Target, the bacterial ribosome-binding ATPase YchF (possibly a single domain of it): MLGLISFLTAGEPEVRAWTIRRGTHAVDAAGAIHSDIRRGFIRAETVSYDHFREAGNMAKAKEKGWVRLEGKDYVVQDGDMLLFRFNV

Starting design, a 67-residue minibinder: MSDEERAAELRASLRRYLEESAEVRESGENVSLVLDLGDGRYLLAIARPAPSGRAEDAEIDVSIERR

Folding the sequences together gives this model.
Amino acid sequence: MLGLISFLTAGEPEVRAWTIRRGTHAVDAAGAIHSDIRRGFIRAETVSYDHFREAGNMAKAKEKGWVRLEGKDYVVQDGDMLLFRFNV
Amino acid sequence: MSDEERAAELRASLRRYLEESAEVRESGENVSLVLDLGDGRYLLAIARPAPSGRAEDAEIDVSIERR
């Protein structure tokens, strides 16, 4: 059976997991959150959990060069921190 | 921590992100963050950039949604 993984969202001081199936594309993860984000998907800003913990927040991770710009076909990895950019 | 406090923190986090991400502000793109509340609900924060391009002017809405 395919395992479940979690991606994370940034909230200071607290990080919370969002559960998805292994192999889920970023656009589909966005759709699980809200259909508008799937429909208008542009990119996901992505950072690993380890880098996020070290940086403390997304803005600091971006300053350190650890934020990746991922497209809709990116396969979400367990523990990824995701921030969705989209237009409706 | 209360839902209201978590919403305020999520809003502040998203505004700080915009403050430090000029490329995002200039792009005109909406940005979202999610905070799972752990009980089948989640907070969805959406920042809509302002015409001014200033982070303090961005409209940030936080809503409670159900999975």

The site on the target centred on the strand from Leu83 to Phe86. It extended to Trp18, Ile33 and His34, and included the charged residues Glu12, Glu14, Arg16, Arg43, Glu45, Lys62 and Arg85. The binder paired its first strand with the target's strand and made further contacts through two helices, a second strand and its loops. All structures and binding effects here were model predictions, and experiments might show otherwise. Each mutant was compared with the parent sequence, meaning the best design up to that point, and substitutions always refer to the binder.

The Glu20Gln/Glu29Lys mutant was a large predicted regression from the parent sequence. Binder Glu20 had rested against target Ala59, while Glu29 had lain on target Ile42 and formed salt bridges with Arg43 and Arg85. The mutant could not be placed reliably on the target. A lysine facing two arginines was a plausible cause, although the substitutions were not separated.

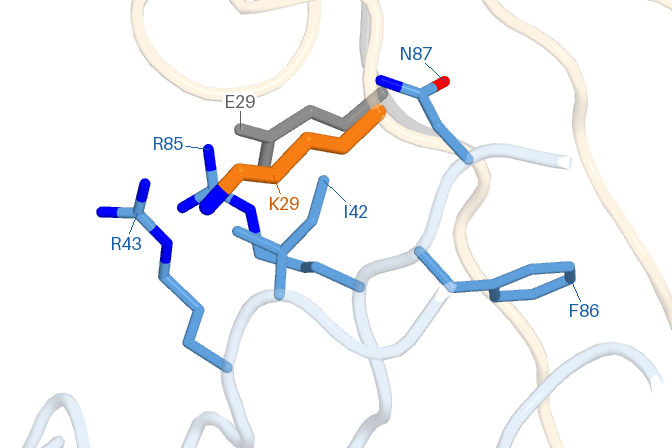
Glu29Lys, laid onto the parent pose near target Ile42, Arg43 and Arg85, with the old side chain in gray, the new one in orange and target residues in blue. These views use one predicted model apiece and draw its polar contacts as dashes; the discussion ignores those that don't recur across predictions.

Once Leu33Gln and Leu35Phe were in the sequence, predicted affinity was much higher. Position 33 on the first strand traded contact with target Leu83 for Ala10. Leu35 had only grazed target Thr9, Glu14 and Arg16, whereas Phe35 packed against Gly11, Glu14 and Arg16. The larger ring may have filled space that leucine left open, but either substitution could have supplied the gain. Both were carried forward.

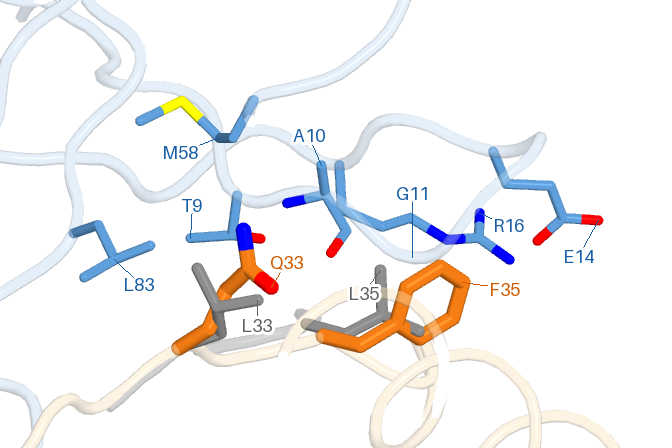
Leu33Gln and Leu35Phe near target Ala10, Gly11, Glu14, Arg16 and Leu83.

Leu44Val yielded a binder predicted to grip the target far less firmly than the parent sequence. Leu44, on the second strand, had packed against target His34. Valine lost that contact and only brushed target Ile33, suggesting that it was too short to reach across to this helix.

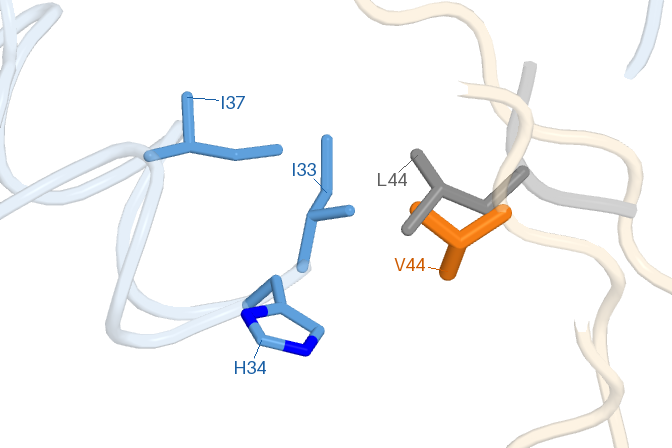
Leu44Val near target Ile33, His34 and Ile37.

With Arg16Ala and Asp36Arg, the binder was expected to bind less avidly. Binder Arg16, on the first helix, had formed a salt bridge with target Glu12 and touched Ala59; alanine made no lasting contact. At position 36, arginine still lay against target Arg16, and a hydrogen bond to the backbone of target Ala17 replaced the backbone-mediated one to Arg16. Either the lost ion pair or the neighbouring positive charges could have been responsible.

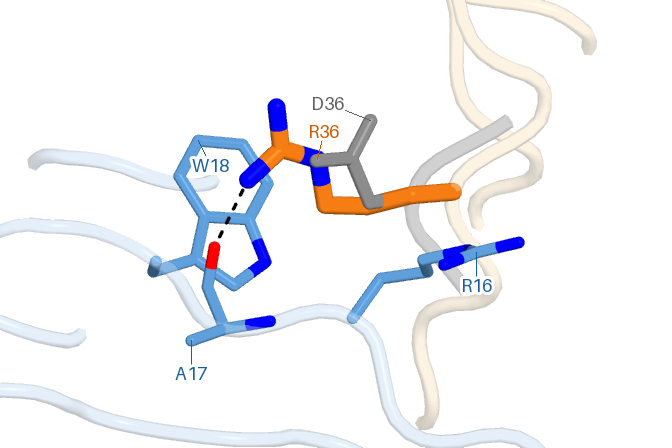
Asp36Arg near target Arg16, Ala17 and Trp18.

The Glu29Leu mutant represented a steep decline in predicted binding. The loop glutamate had combined packing on target Ile42 with a salt bridge to Arg85, and with leucine no dependable binding mode emerged. A hydrophobic side chain might have suited Ile42 but could not pair with the arginine, which pointed to a need for the carboxylate.

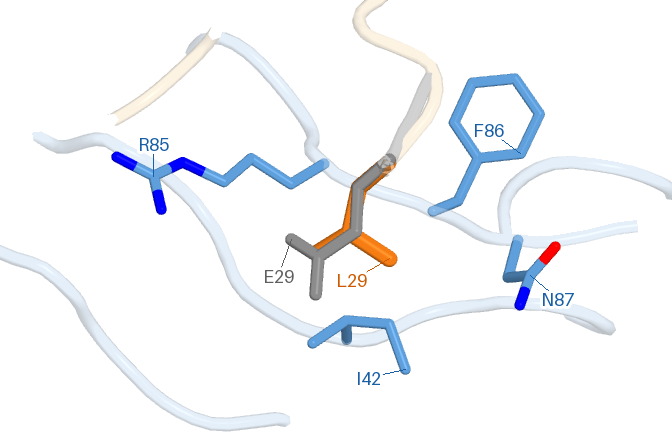
Glu29Leu near target Ile42, Arg85 and Phe86.

Once Arg16Tyr and Val24Arg were introduced, computed affinity was lower. Tyr16 gave up the salt bridge to target Glu12 and scarcely reached Ala59. On the second helix, Val24 had packed against target Arg85; Arg24 paired with target Glu45 but also brought its positive charge close to Arg85. Repulsion there, or the loss at position 16, may have outweighed the new pairing.

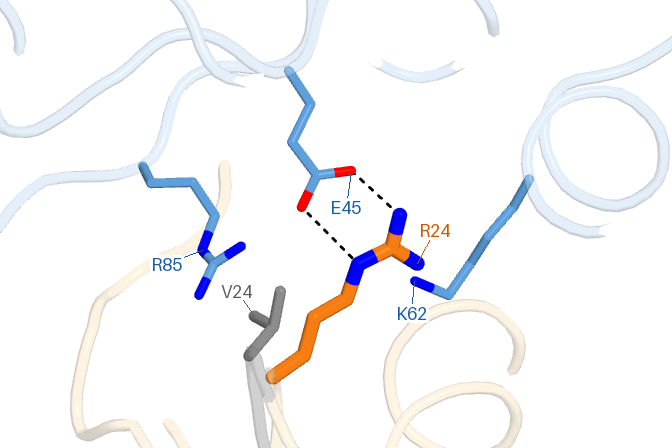
Val24Arg near target Glu45, Lys62 and Arg85.

Leu10Met with Asn30Glu yielded a binder whose modelled grip was much weaker. Leu10 had been in marginal contact with target Ala10, and methionine had no persistent partner. Glu30 kept both the backbone hydrogen bond and the packing that asparagine had made with target Phe86. Binder contacts with target Ala59 and Lys62 were lost elsewhere. A charge beside the aromatic ring may have been unfavourable, but the local contacts did not explain so large an effect.

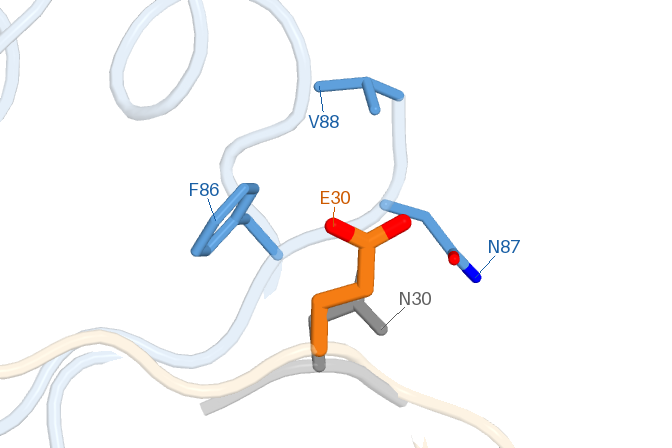
Asn30Glu near target Phe86, Asn87 and Val88.

With Tyr42Gln and Ile46His, the binder was predicted to bind far less avidly. On the second strand, Tyr42 had packed against target Trp18 and Ile33 and hydrogen-bonded to the Ile33 backbone, while Ile46 had rested on target Phe86. The mutant's position on the target was left uncertain. Both substitutions made the side chain more polar opposite nonpolar surface, and either could have undermined the packing.

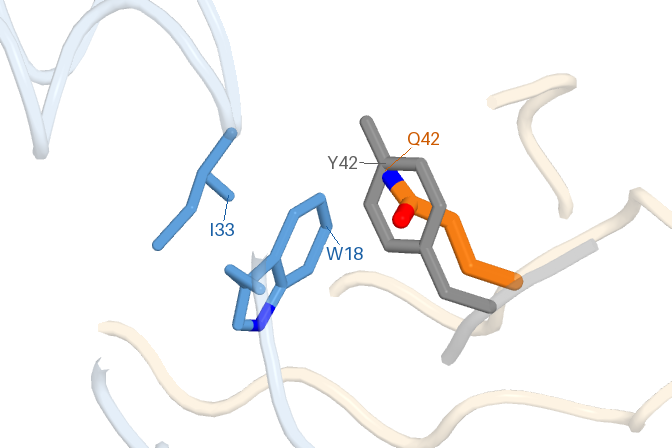
Tyr42Gln near target Trp18 and Ile33.

For Glu23Gln, the prediction was a large regression from the parent sequence. Glu23, on the second helix, had formed a salt bridge with target Lys62, which glutamine hardly touched. Binder Tyr17 also lost its packing against target Glu45 and Lys62. Since the two side chains are nearly the same size, the missing charge was the likely cause.

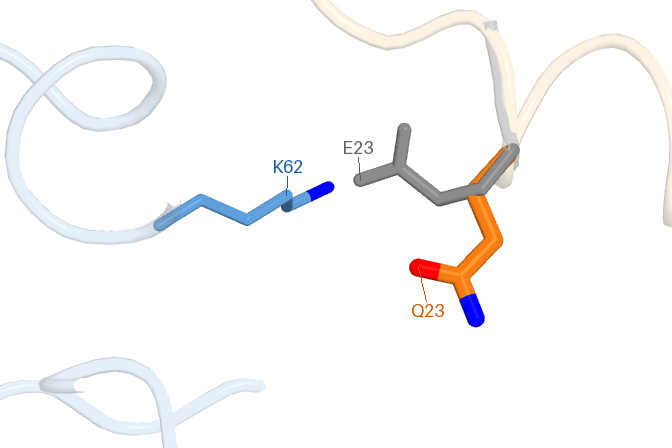
Glu23Gln near target Lys62, with the parent binder laid onto the mutant's pose.

Once Arg16Lys was in place, predicted affinity was much lower. Lysine preserved the salt bridge to target Glu12 but not the packing against Ala59, and binder Tyr17 and Glu20 ceased to pack against target Lys62. Positive charge alone thus appeared insufficient. The contacts did not show why this conservative substitution cost more than the double mutants containing alanine or tyrosine here.

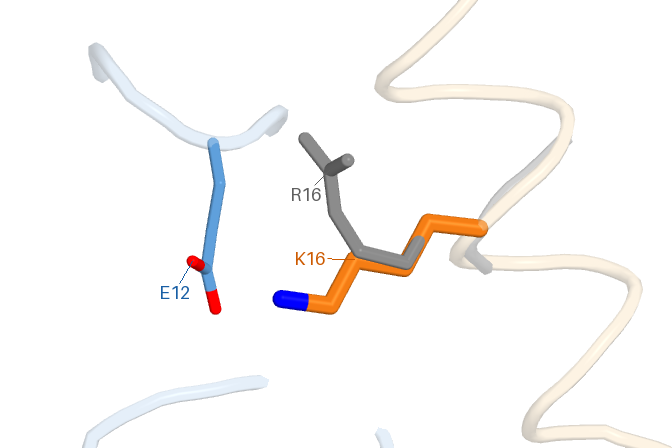
Arg16Lys near target Glu12, with the parent binder laid onto the mutant's pose.

Arg16His with Leu44Gln produced a binder expected to hold the target far less firmly. His16 lacked the salt bridge to target Glu12 and made only glancing contact with Ala59. Gln44 skimmed target Ile33, His34 and Ile37, where leucine had packed against His34. As with valine, the result was consistent with a need for close nonpolar contact at position 44, though position 16 may also have contributed.

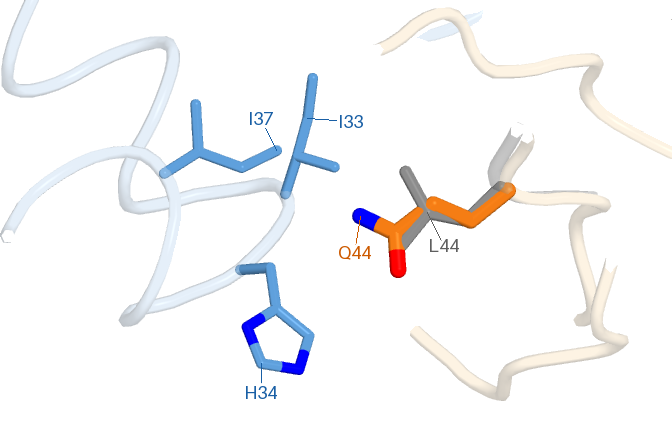
Leu44Gln near target Ile33, His34 and Ile37.

With Arg67Glu, the binder was predicted to bind more avidly. The C-terminal arginine had lain against target Trp18, whereas glutamate formed a salt bridge with target Arg16. Reversing the charge presumably suited this basic neighbour. Elsewhere, binder Glu23 and Glu29 gained salt bridges to target Arg85 and Arg43, respectively, while Tyr17 lost its hydrogen bond to target Glu45. Glu67 joined the parent sequence.

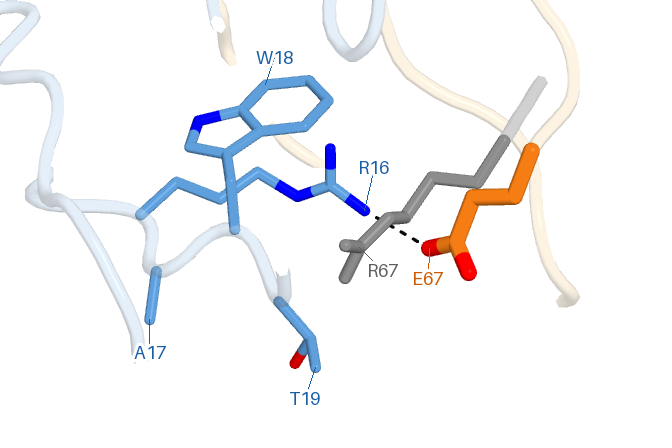
Arg67Glu near target Arg16 and Trp18.

The Glu29Gln mutant marked a large predicted step back from the parent sequence. Glutamine packed against target Ile42 and Arg85 as glutamate had, but the salt bridges to Arg43 and Arg85 were gone. Because the shape was nearly preserved, this was the clearest indication that position 29 needed its negative charge.

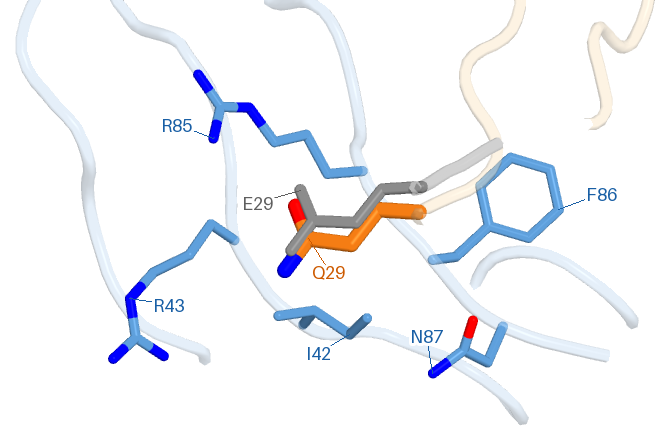
Glu29Gln near target Ile42, Arg43 and Arg85.

Once Asn30Met and Gly53Gln were added, computed affinity was higher. Met30 retained asparagine's backbone hydrogen bond and packing with target Phe86, and extended the packing to Asn87 and Val88. Loop position 53 had no stable contact with the target before or after. The longer, nonpolar methionine was therefore the more evident explanation, although an indirect effect of Gln53 was not excluded. Both were retained.

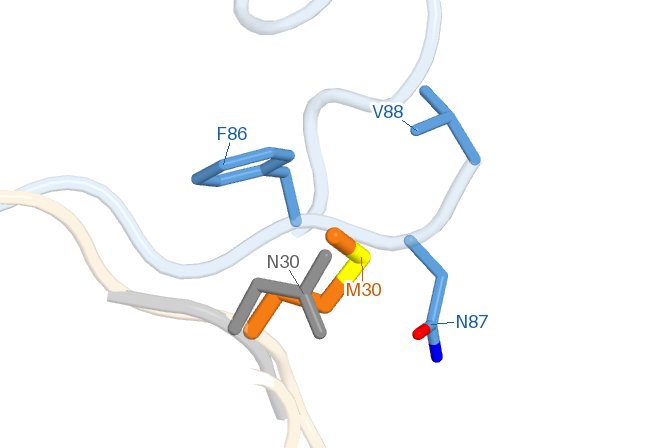
Asn30Met near target Phe86, Asn87 and Val88.

Asp36Arg with Arg48Tyr yielded a binder predicted to grip much less firmly. In this parent sequence, Asp36 formed a salt bridge with target Arg16. Arginine made additional contacts with target Trp18 and the Ala17 backbone, but replaced that ion pair with adjacent like charges. Tyr48, on the second strand, lost the hydrogen bond that Arg48 had made to the backbone of target Val88. Either loss could have accounted for the decline.

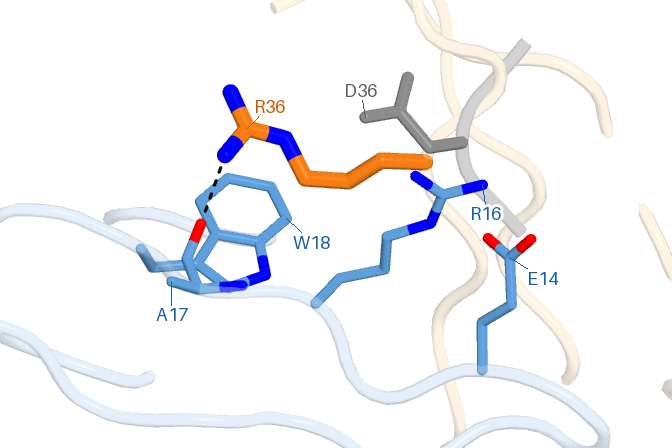
Asp36Arg near target Glu14, Arg16, Ala17 and Trp18.

With Val24Ala and Glu67Ile, the binder was expected to bind less avidly. Val24 had only lightly touched target Glu45 and Arg85, and alanine kept a faint contact with Arg85. Ile67 still packed against target Arg16 but could not form the salt bridge. That loss fitted the earlier benefit of glutamate, although binder Glu23 also lost its pairing with target Lys62 and the substitutions were not tested apart.

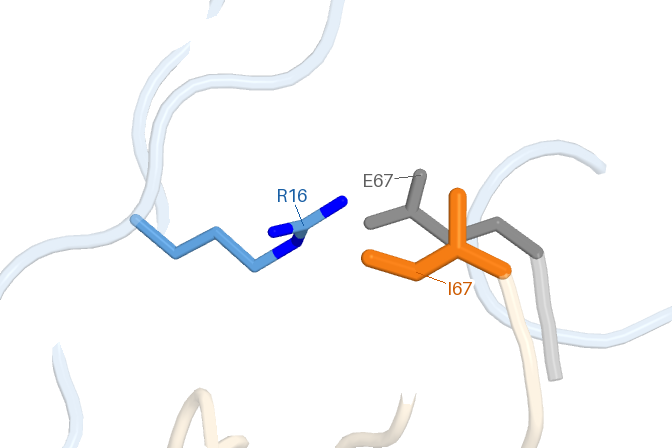
Glu67Ile near target Arg16.

The best design overall carried Asn30Met, Leu33Gln, Leu35Phe, Gly53Gln and Arg67Glu. It was predicted to bind far better than the starting design, through a confidently modelled interface.

Final sequence: MSDEERAAELRASLRRYLEESAEVRESGEMVSQVFDLGDGRYLLAIARPAPSQRAEDAEIDVSIERE

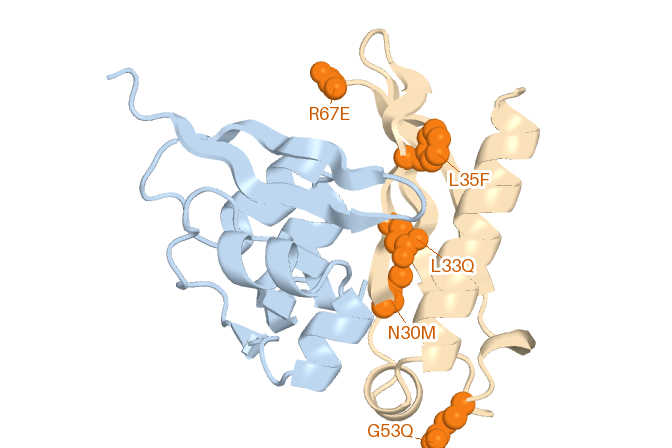
The final complex, with the target in pale blue, the binder in pale orange and side chains that differ from the starting design as orange spheres.

Overall, the predictions favoured acidic binder residues opposite the target's basic ones: Glu29 at Arg85 and Arg43, Glu23 at Lys62 and Arg85, and Glu67 at Arg16, each supported by a single substitution. Asp36 also paired with target Arg16, although its value was never isolated. Opposite target Glu12, binder position 16 was best left as arginine, for which even lysine was no replacement.

The predictions also favoured well-filled nonpolar contacts around the paired strands, most directly binder Leu44 against target His34. Evidence from double mutants supported Tyr42 against target Trp18, Ile46 against Phe86, Met30 along Phe86 to Val88, Arg48 at the Val88 backbone, and Phe35 together with Gln33 beside the target's Gly11 to Pro13 segment. The changes to avoid were neutralising or reversing the binder's paired charges, placing positive side chains next to the target's arginines, and shortening the second strand's packing residues or making them more polar.